# Refining a minibinder against a quinol monooxygenase

A proline sits beside a phenylalanine in a loop of the target, a quinol monooxygenase from Mycobacteriaceae. Nearby helices add alanines, another phenylalanine and a few charged side chains to the site that an 88-residue minibinder faces.

Target sequence: MGVTVVLELKIKPESVAAARDIFRRALADTRAFPGNLGTDVLVDETDEDHWLIYELWESVAHDEAYRAFRAGEGKLTEVPALLTAPPVKTRYTTSDV

Starting binder: GKLSKEELKILADVFQFTLSKNYGIKFSPEEADELLEIIEKIYAKKEGIETFKNLFSELTEYYKEFIKEYGKNKSAKEFLAFVKKKLQ

Predicted complex (target, then binder):
Amino acid sequence: MGVTVVLELKIKPESVAAARDIFRRALADTRAFPGNLGTDVLVDETDEDHWLIYELWESVAHDEAYRAFRAGEGKLTEVPALLTAPPVKTRYTTSDV
Amino acid sequence: GKLSKEELKILADVFQFTLSKNYGIKFSPEEADELLEIIEKIYAKKEGIETFKNLFSELTEYYKEFIKEYGKNKSAKEFLAFVKKKLQ
Repeated sequence: MGVTVVLELKIKPESVAAARDIFRRALADTRAFPGNLGTDVLVDETDEDHWLIYELWESVAHDEAYRAFRAGEGKLTEVPALLTAPPVKTRYTTSDV
Repeated sequence: GKLSKEELKILADVFQFTLSKNYGIKFSPEEADELLEIIEKIYAKKEGIETFKNLFSELTEYYKEFIKEYGKNKSAKEFLAFVKKKLQ
């Protein structure tokens, strides 16, 4: 069953421009990764340093495969320096409400 | 836990993506099927490989060994032949 992953990012104010460039390249790979059904970046209207990345995945297994890729061969070594804190990742199922 | 056949298929797809992204290696549909068969054999033979991460790491070590021995710019076909020989 499909799942939604939301990553909350808090970007250092001085790094917003660099983050846009780095994530544009990184998320191109995310969108091409097996099982990604779409990925959007949402920027807090009142705080350009506060982003949510919404990822749609075909299954939990696809999400977990992607996380493993980013923990190993696909590691984004430039990203930690852009952030004030580690991303907060939460995975959701879709409700029928 | 144990990996299902569907999870092994996902692992094969992810491994191909990784090799394409990092090394420019492309698999034909036939080579992709062959890779999946190899992954299934590795999984069946190796005690203690129960997670996606462990199996992916095992495959990555085969690739690193292949590159170390034969150099870069080799094809998917050559990699698959290398792994098949190691599994004999």

All structures and outcomes here come from computation, and none is a laboratory measurement. Each round makes replacements in the parent sequence, the best binder so far, and is compared with it.

## Round 1: I10K

With I10K, predicted binding is much weaker. The binder's I10, in helix 1, rests against target A61 and H62, whereas the lysine variant cannot be placed confidently. A charged side chain probably suits this small packing site poorly.

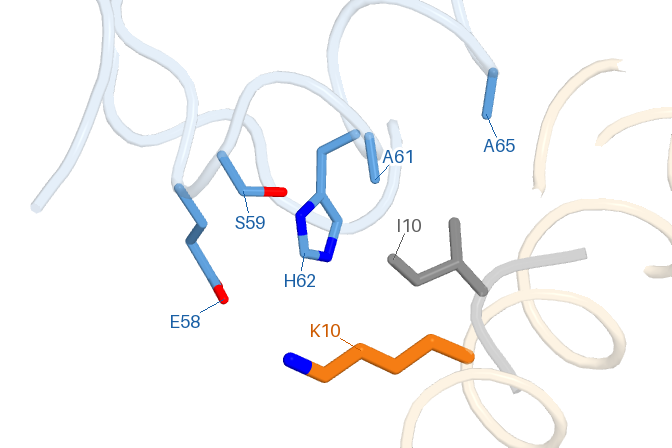
I10K near target A61, H62 and A65, with the old side chain gray, the new one orange and target residues blue. Each close-up shows one of several predicted models, with close polar atoms joined by dashes; the text goes by what most predictions agree on, which may be fewer bonds.

## Round 2: E7H, F17L, F52T

Together, E7H, F17L and F52T make predicted binding much weaker. In the parent, E7 grazes target A61, F17 lies against target D29, A32, F33, P34 and F69, and F52 in helix 3 covers target A65 and A68. The variant has no reliable binding geometry. Losing both aromatic rings is a plausible cause, though the replacements cannot be separated.

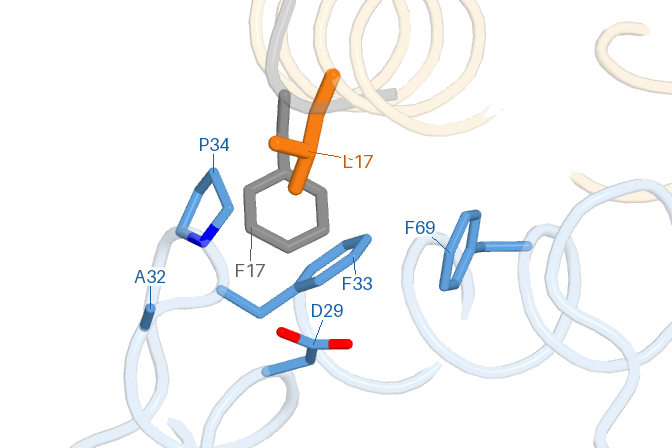
F17L with target D29, A32, F33, P34 and F69.

## Round 3: V14Y, T18L, K64N

Predicted binding is weaker with V14Y, T18L and K64N. Binder V14 originally touches target F33, T18 meets target F69 and E73, and binder K64 has no steady partner. The new arrangement is uncertain, so crowding by the larger helix 1 side chains is only a guess.

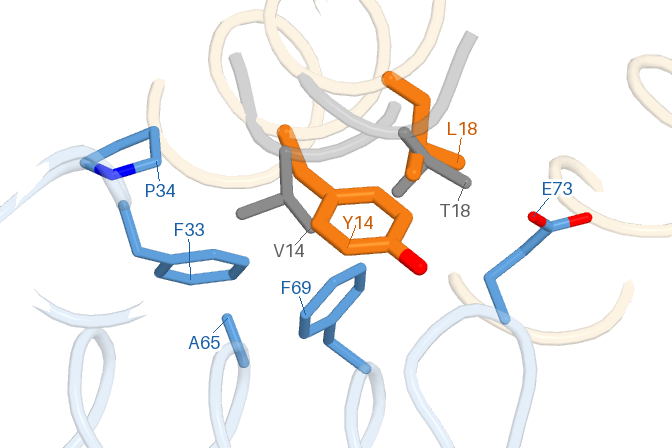
V14Y and T18L near target F33, P34, F69 and E73.

## Round 4: F17W

F17W gives stronger predicted binding. Tryptophan keeps the phenylalanine's contacts and adds a hydrogen bond to the backbone of target A32. Its broad ring and indole NH probably suit a patch offering both nonpolar surface and a carbonyl. Binder F56 also settles against target A68 and F69, while V14 gains target P34 and D13 slips from it. F17W enters the parent sequence.

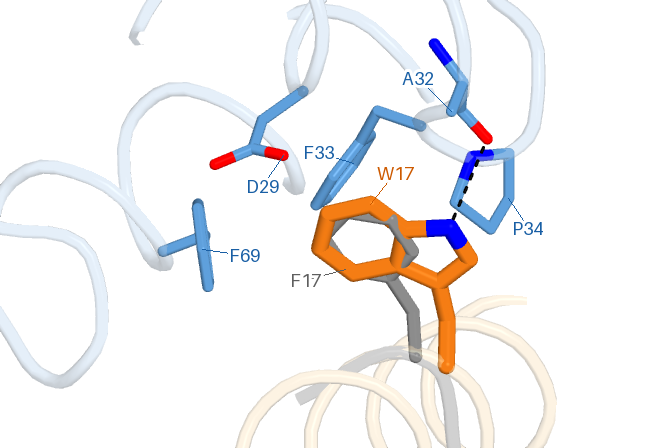
F17W among target D29, A32, F33, P34 and F69.

## Round 5: E7H, D13N, K64E

Combining E7H, D13N and K64E leaves predicted binding much weaker. Binder E7 and D13 only brush target A61 and P34, but binder K64 forms a salt bridge with target E73 in this parent. Reversing that charge could cause repulsion, although the variant's placement is too uncertain to confirm it.

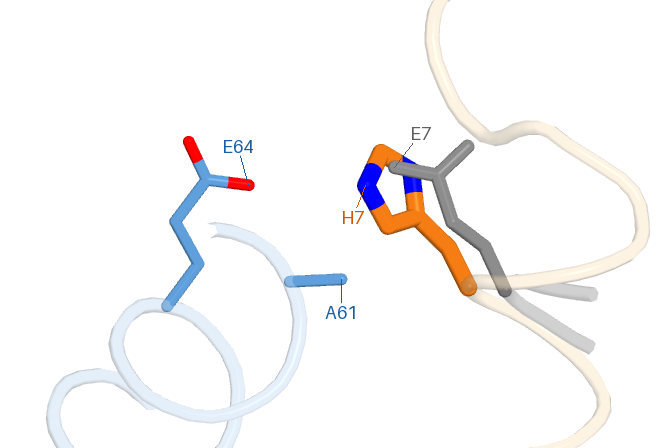
E7H beside target A61 and E64.

## Round 6: F56E

Predicted binding becomes much weaker with F56E. The binder's phenylalanine in helix 3 packs against target A68 and F69, which glutamate scarcely reaches. The salt bridge from binder K64 to target E73 also disappears. A carboxylate is probably a poor substitute for a ring on this nonpolar surface.

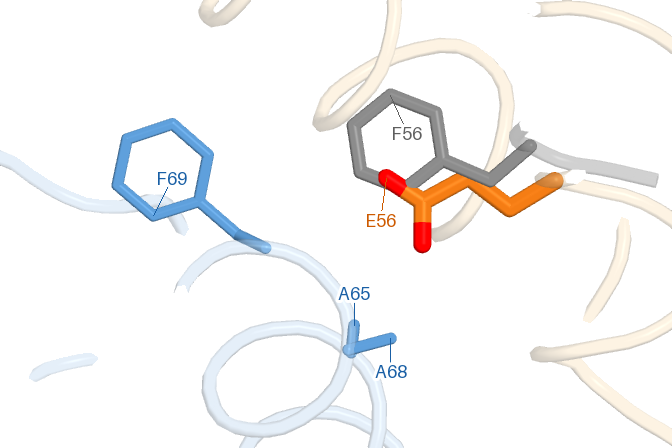
F56E facing target A65, A68 and F69.

## Round 7: T18N, K21L, F52K

The replacements T18N, K21L and F52K yield much weaker predicted binding. In the parent, T18 touches target F69 and E73, K21 forms a salt bridge with target D29, and F52 covers target A65 and A68. No dependable complex emerges. Leucine cannot keep the salt bridge and lysine brings charge to the alanines, so either could contribute.

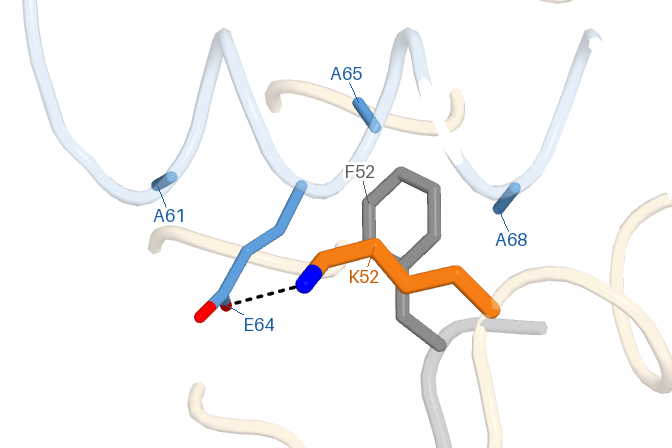
F52K near target A61, E64, A65 and A68.

## Round 8: K21W, K53E, T60K

With K21W, K53E and T60K, predicted binding is weaker. Binder W21 trades the salt bridge to target D29 for a hydrogen bond and lies against target F69 and G74. Binder position 53 loses its faint contact with target A68 and A71, while position 60 goes from packing against target E73 to a salt bridge with it.

Elsewhere, binder D13 regains target P34, but F52 and F56 leave target A68, and T18 leaves target F69. The lost packing may outweigh the new interactions.

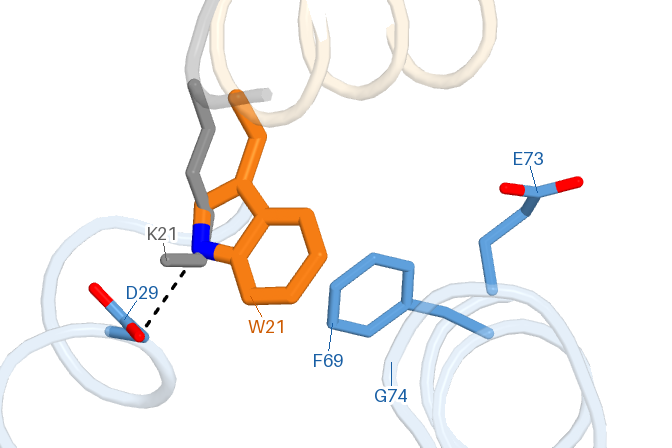
K21W with target D29, F69, E73 and G74.

## Round 9: K85R

K85R makes predicted binding weaker. Neither side chain at this helix 4 position contacts the target steadily. Binder F56 loses target A68, but the contacts do not explain how so remote a replacement acts.

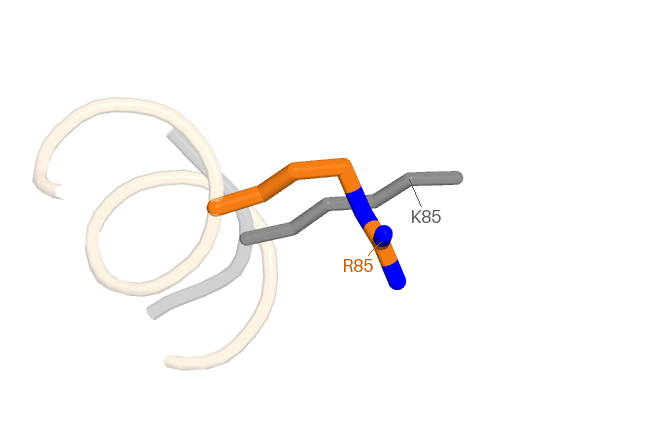
K85R, with no target residue close enough to draw.

## Round 10: E7H

Predicted binding is weaker with E7H alone. Histidine packs against target A61, which glutamate only skims, and binder I10 and K53 gain target A61 and A71, respectively. These contacts leave the decline unexplained: touching more of the target does not guarantee a better design.

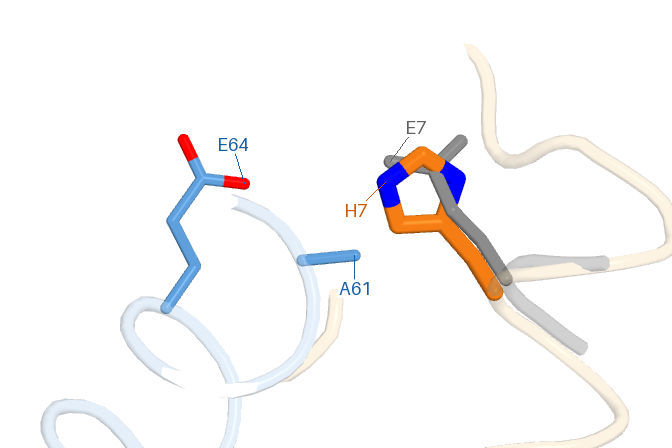
E7H next to target A61 and E64.

## Round 11: I10V

I10V results in much weaker predicted binding. Isoleucine touches target H62 in this parent, while the shorter valine meets both A61 and H62. Binder V14 gains target A65, but W17 loses target D29. Helix 1 may be settling differently, at some cost to the tryptophan's fit.

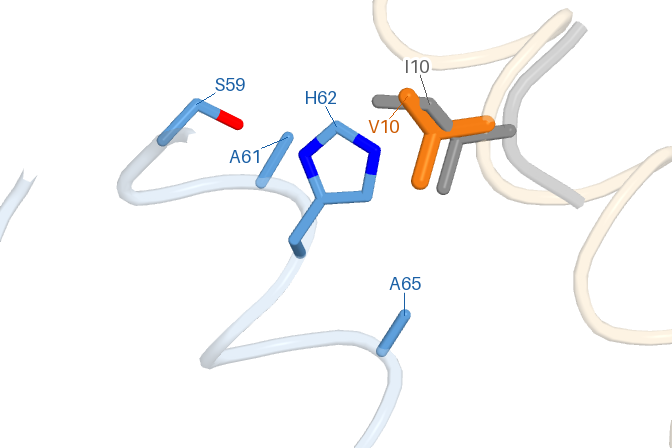
I10V near target S59, A61, H62 and A65.

## Round 12: I10V, V14G, T60G

Predicted binding is stronger with I10V, V14G and T60G together. Valine at binder position 10 again adds target A61 to H62. G14 only grazes target F33 and P34, where V14 packed, and G60 gives up threonine's contact with target E73. Binder F52 moves from target A68 toward A61 and E64, and K53 gains target A71.

Since I10V alone is unfavorable, one or both glycines evidently change the picture, perhaps by giving the helices room to reseat. All three replacements are carried forward.

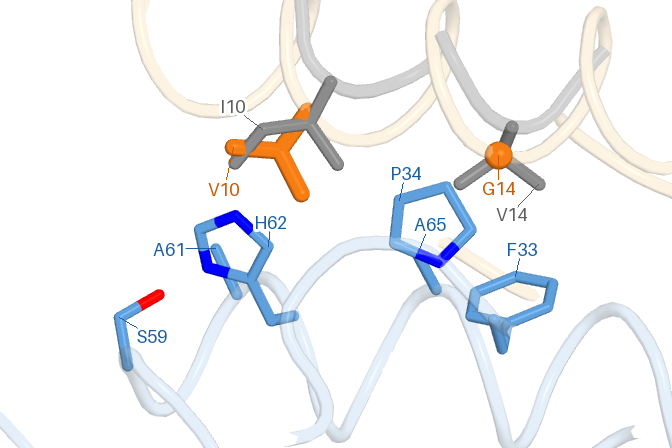
I10V and V14G with target F33, P34, A61, H62 and A65.

## Round 13: L11F

With L11F, predicted binding is much stronger. Both leucine and phenylalanine make only glancing contact with target A65, so direct contact does not explain the gain. Binder D13 picks up target P34, and F56 shifts from target F69 to E73. The ring may adjust how the binder's own helices pack. L11F joins the parent sequence.

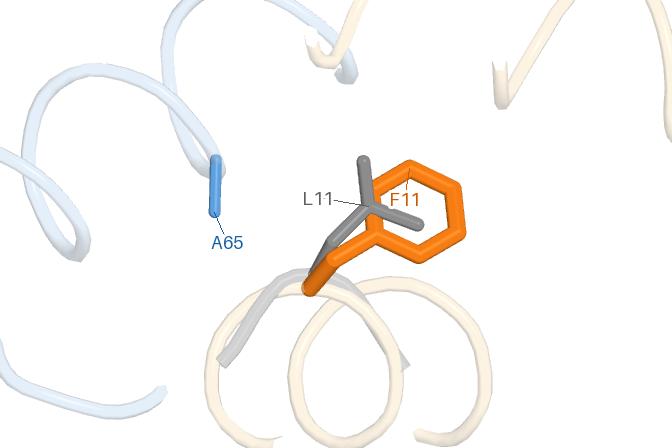
L11F beside target A65.

## Round 14: K21H

K21H leaves predicted binding about the same. Histidine still packs against target D29 and replaces the salt bridge with a hydrogen bond, suggesting that a suitable donor can stand in for the charge. The parent keeps K21.

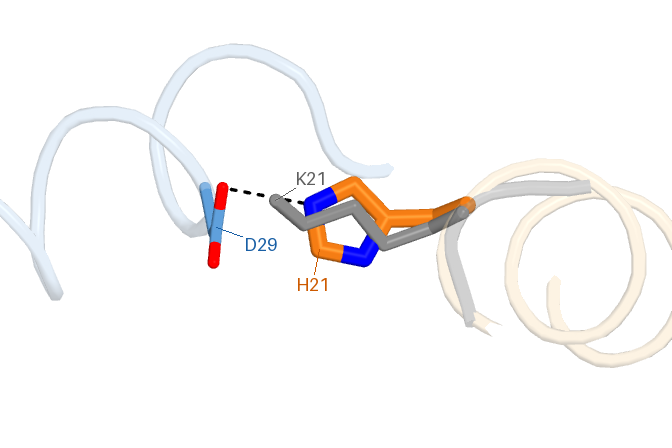
K21H facing target D29.

## Round 15: E7Q, D13E, G14R

Much weaker predicted binding follows E7Q, D13E and G14R. In the parent, E7 skims target A61, D13 rests on target P34, and G14 lies close to target F33 and P34. The variant cannot be positioned with confidence. Arginine may crowd the space glycine leaves, but it is not tested alone.

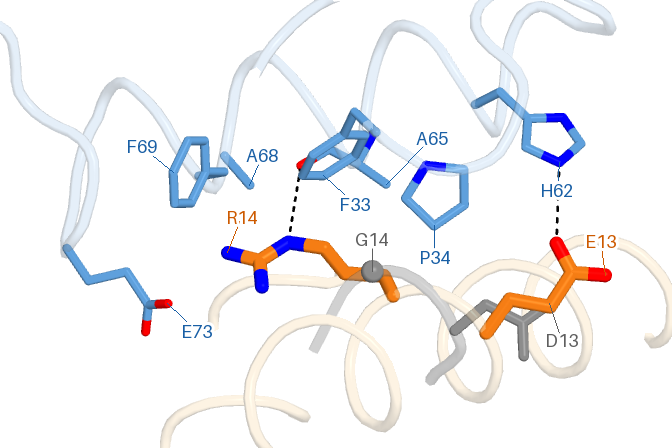
G14R and D13E near target F33, P34, H62, A65 and F69.

## Round 16: F52Y

Predicted binding is much weaker with F52Y. Tyrosine touches target A61, E64 and A65, just as phenylalanine does. However, binder D13 loses target P34, and binder Y63 loses its packing and hydrogen bond with target E73. The added hydroxyl may fit poorly and disturb the wider interface.

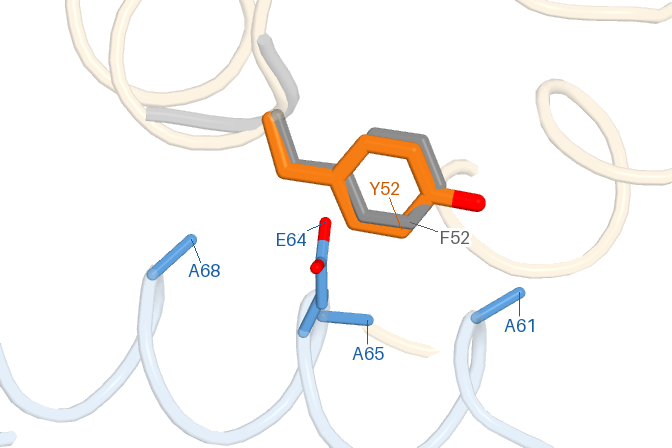
F52Y against target A61, E64, A65 and A68.

## Round 17: K21E

K21E produces much weaker predicted binding. The salt bridge to target D29 gives way to neighboring negative charges, which probably repel. Binder F56 regains target F69, but D13 loses target P34, and N22 loses its hydrogen bond to the backbone of target E73.

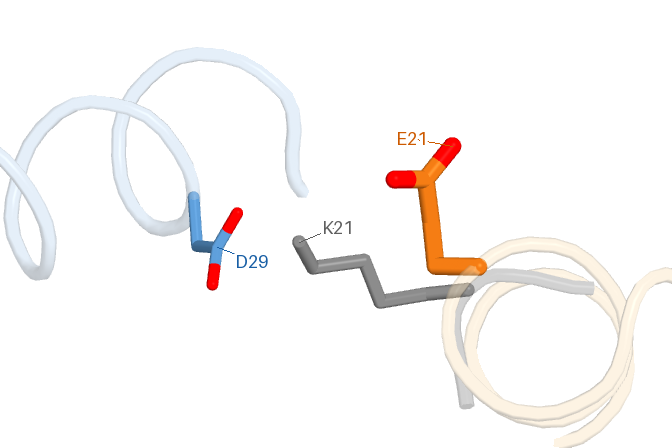
K21E opposite target D29.

## What this target wants

The best design comes from round 13 and carries I10V, L11F, V14G, F17W and T60G. Its modelled interface is confident, and its predicted binding is much stronger than the starting binder's.

Final binder: GKLSKEELKVFADGFQWTLSKNYGIKFSPEEADELLEIIEKIYAKKEGIETFKNLFSELGEYYKEFIKEYGKNKSAKEFLAFVKKKLQ

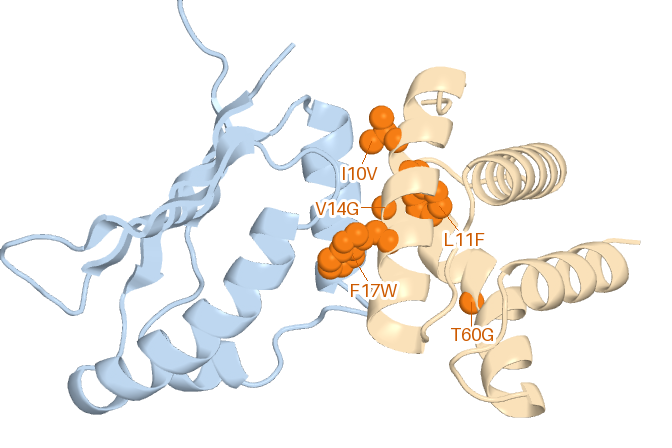
The final complex, with the target pale blue, the binder pale orange and side chains that differ from the start as orange spheres.

On helix 1, the predictions favor tryptophan at position 17, covering target F33, P34 and F69 and hydrogen bonding to the backbone of target A32. Position 21 needs a partner for target D29, with lysine and histidine about equal. Position 10 suits an aliphatic side chain against target A61 and H62, although valine succeeds only alongside G14 and G60. Phenylalanine is favored at position 11 despite little direct contact.

On helix 3, the predictions favor phenylalanines at 52 and 56 over the target's alanine-rich helix. Binder T18, N22, Y23 and Y63 surround target E73, with N22 and the tyrosines supplying hydrogen bonds, though none of these positions is tested alone.

The predictions argue against lysine at binder position 10, glutamate at 21 or 56, and tyrosine at 52, and less sharply against histidine at 7 and arginine at 85. Bulky side chains at 14 also look risky, although that evidence comes only from combined replacements.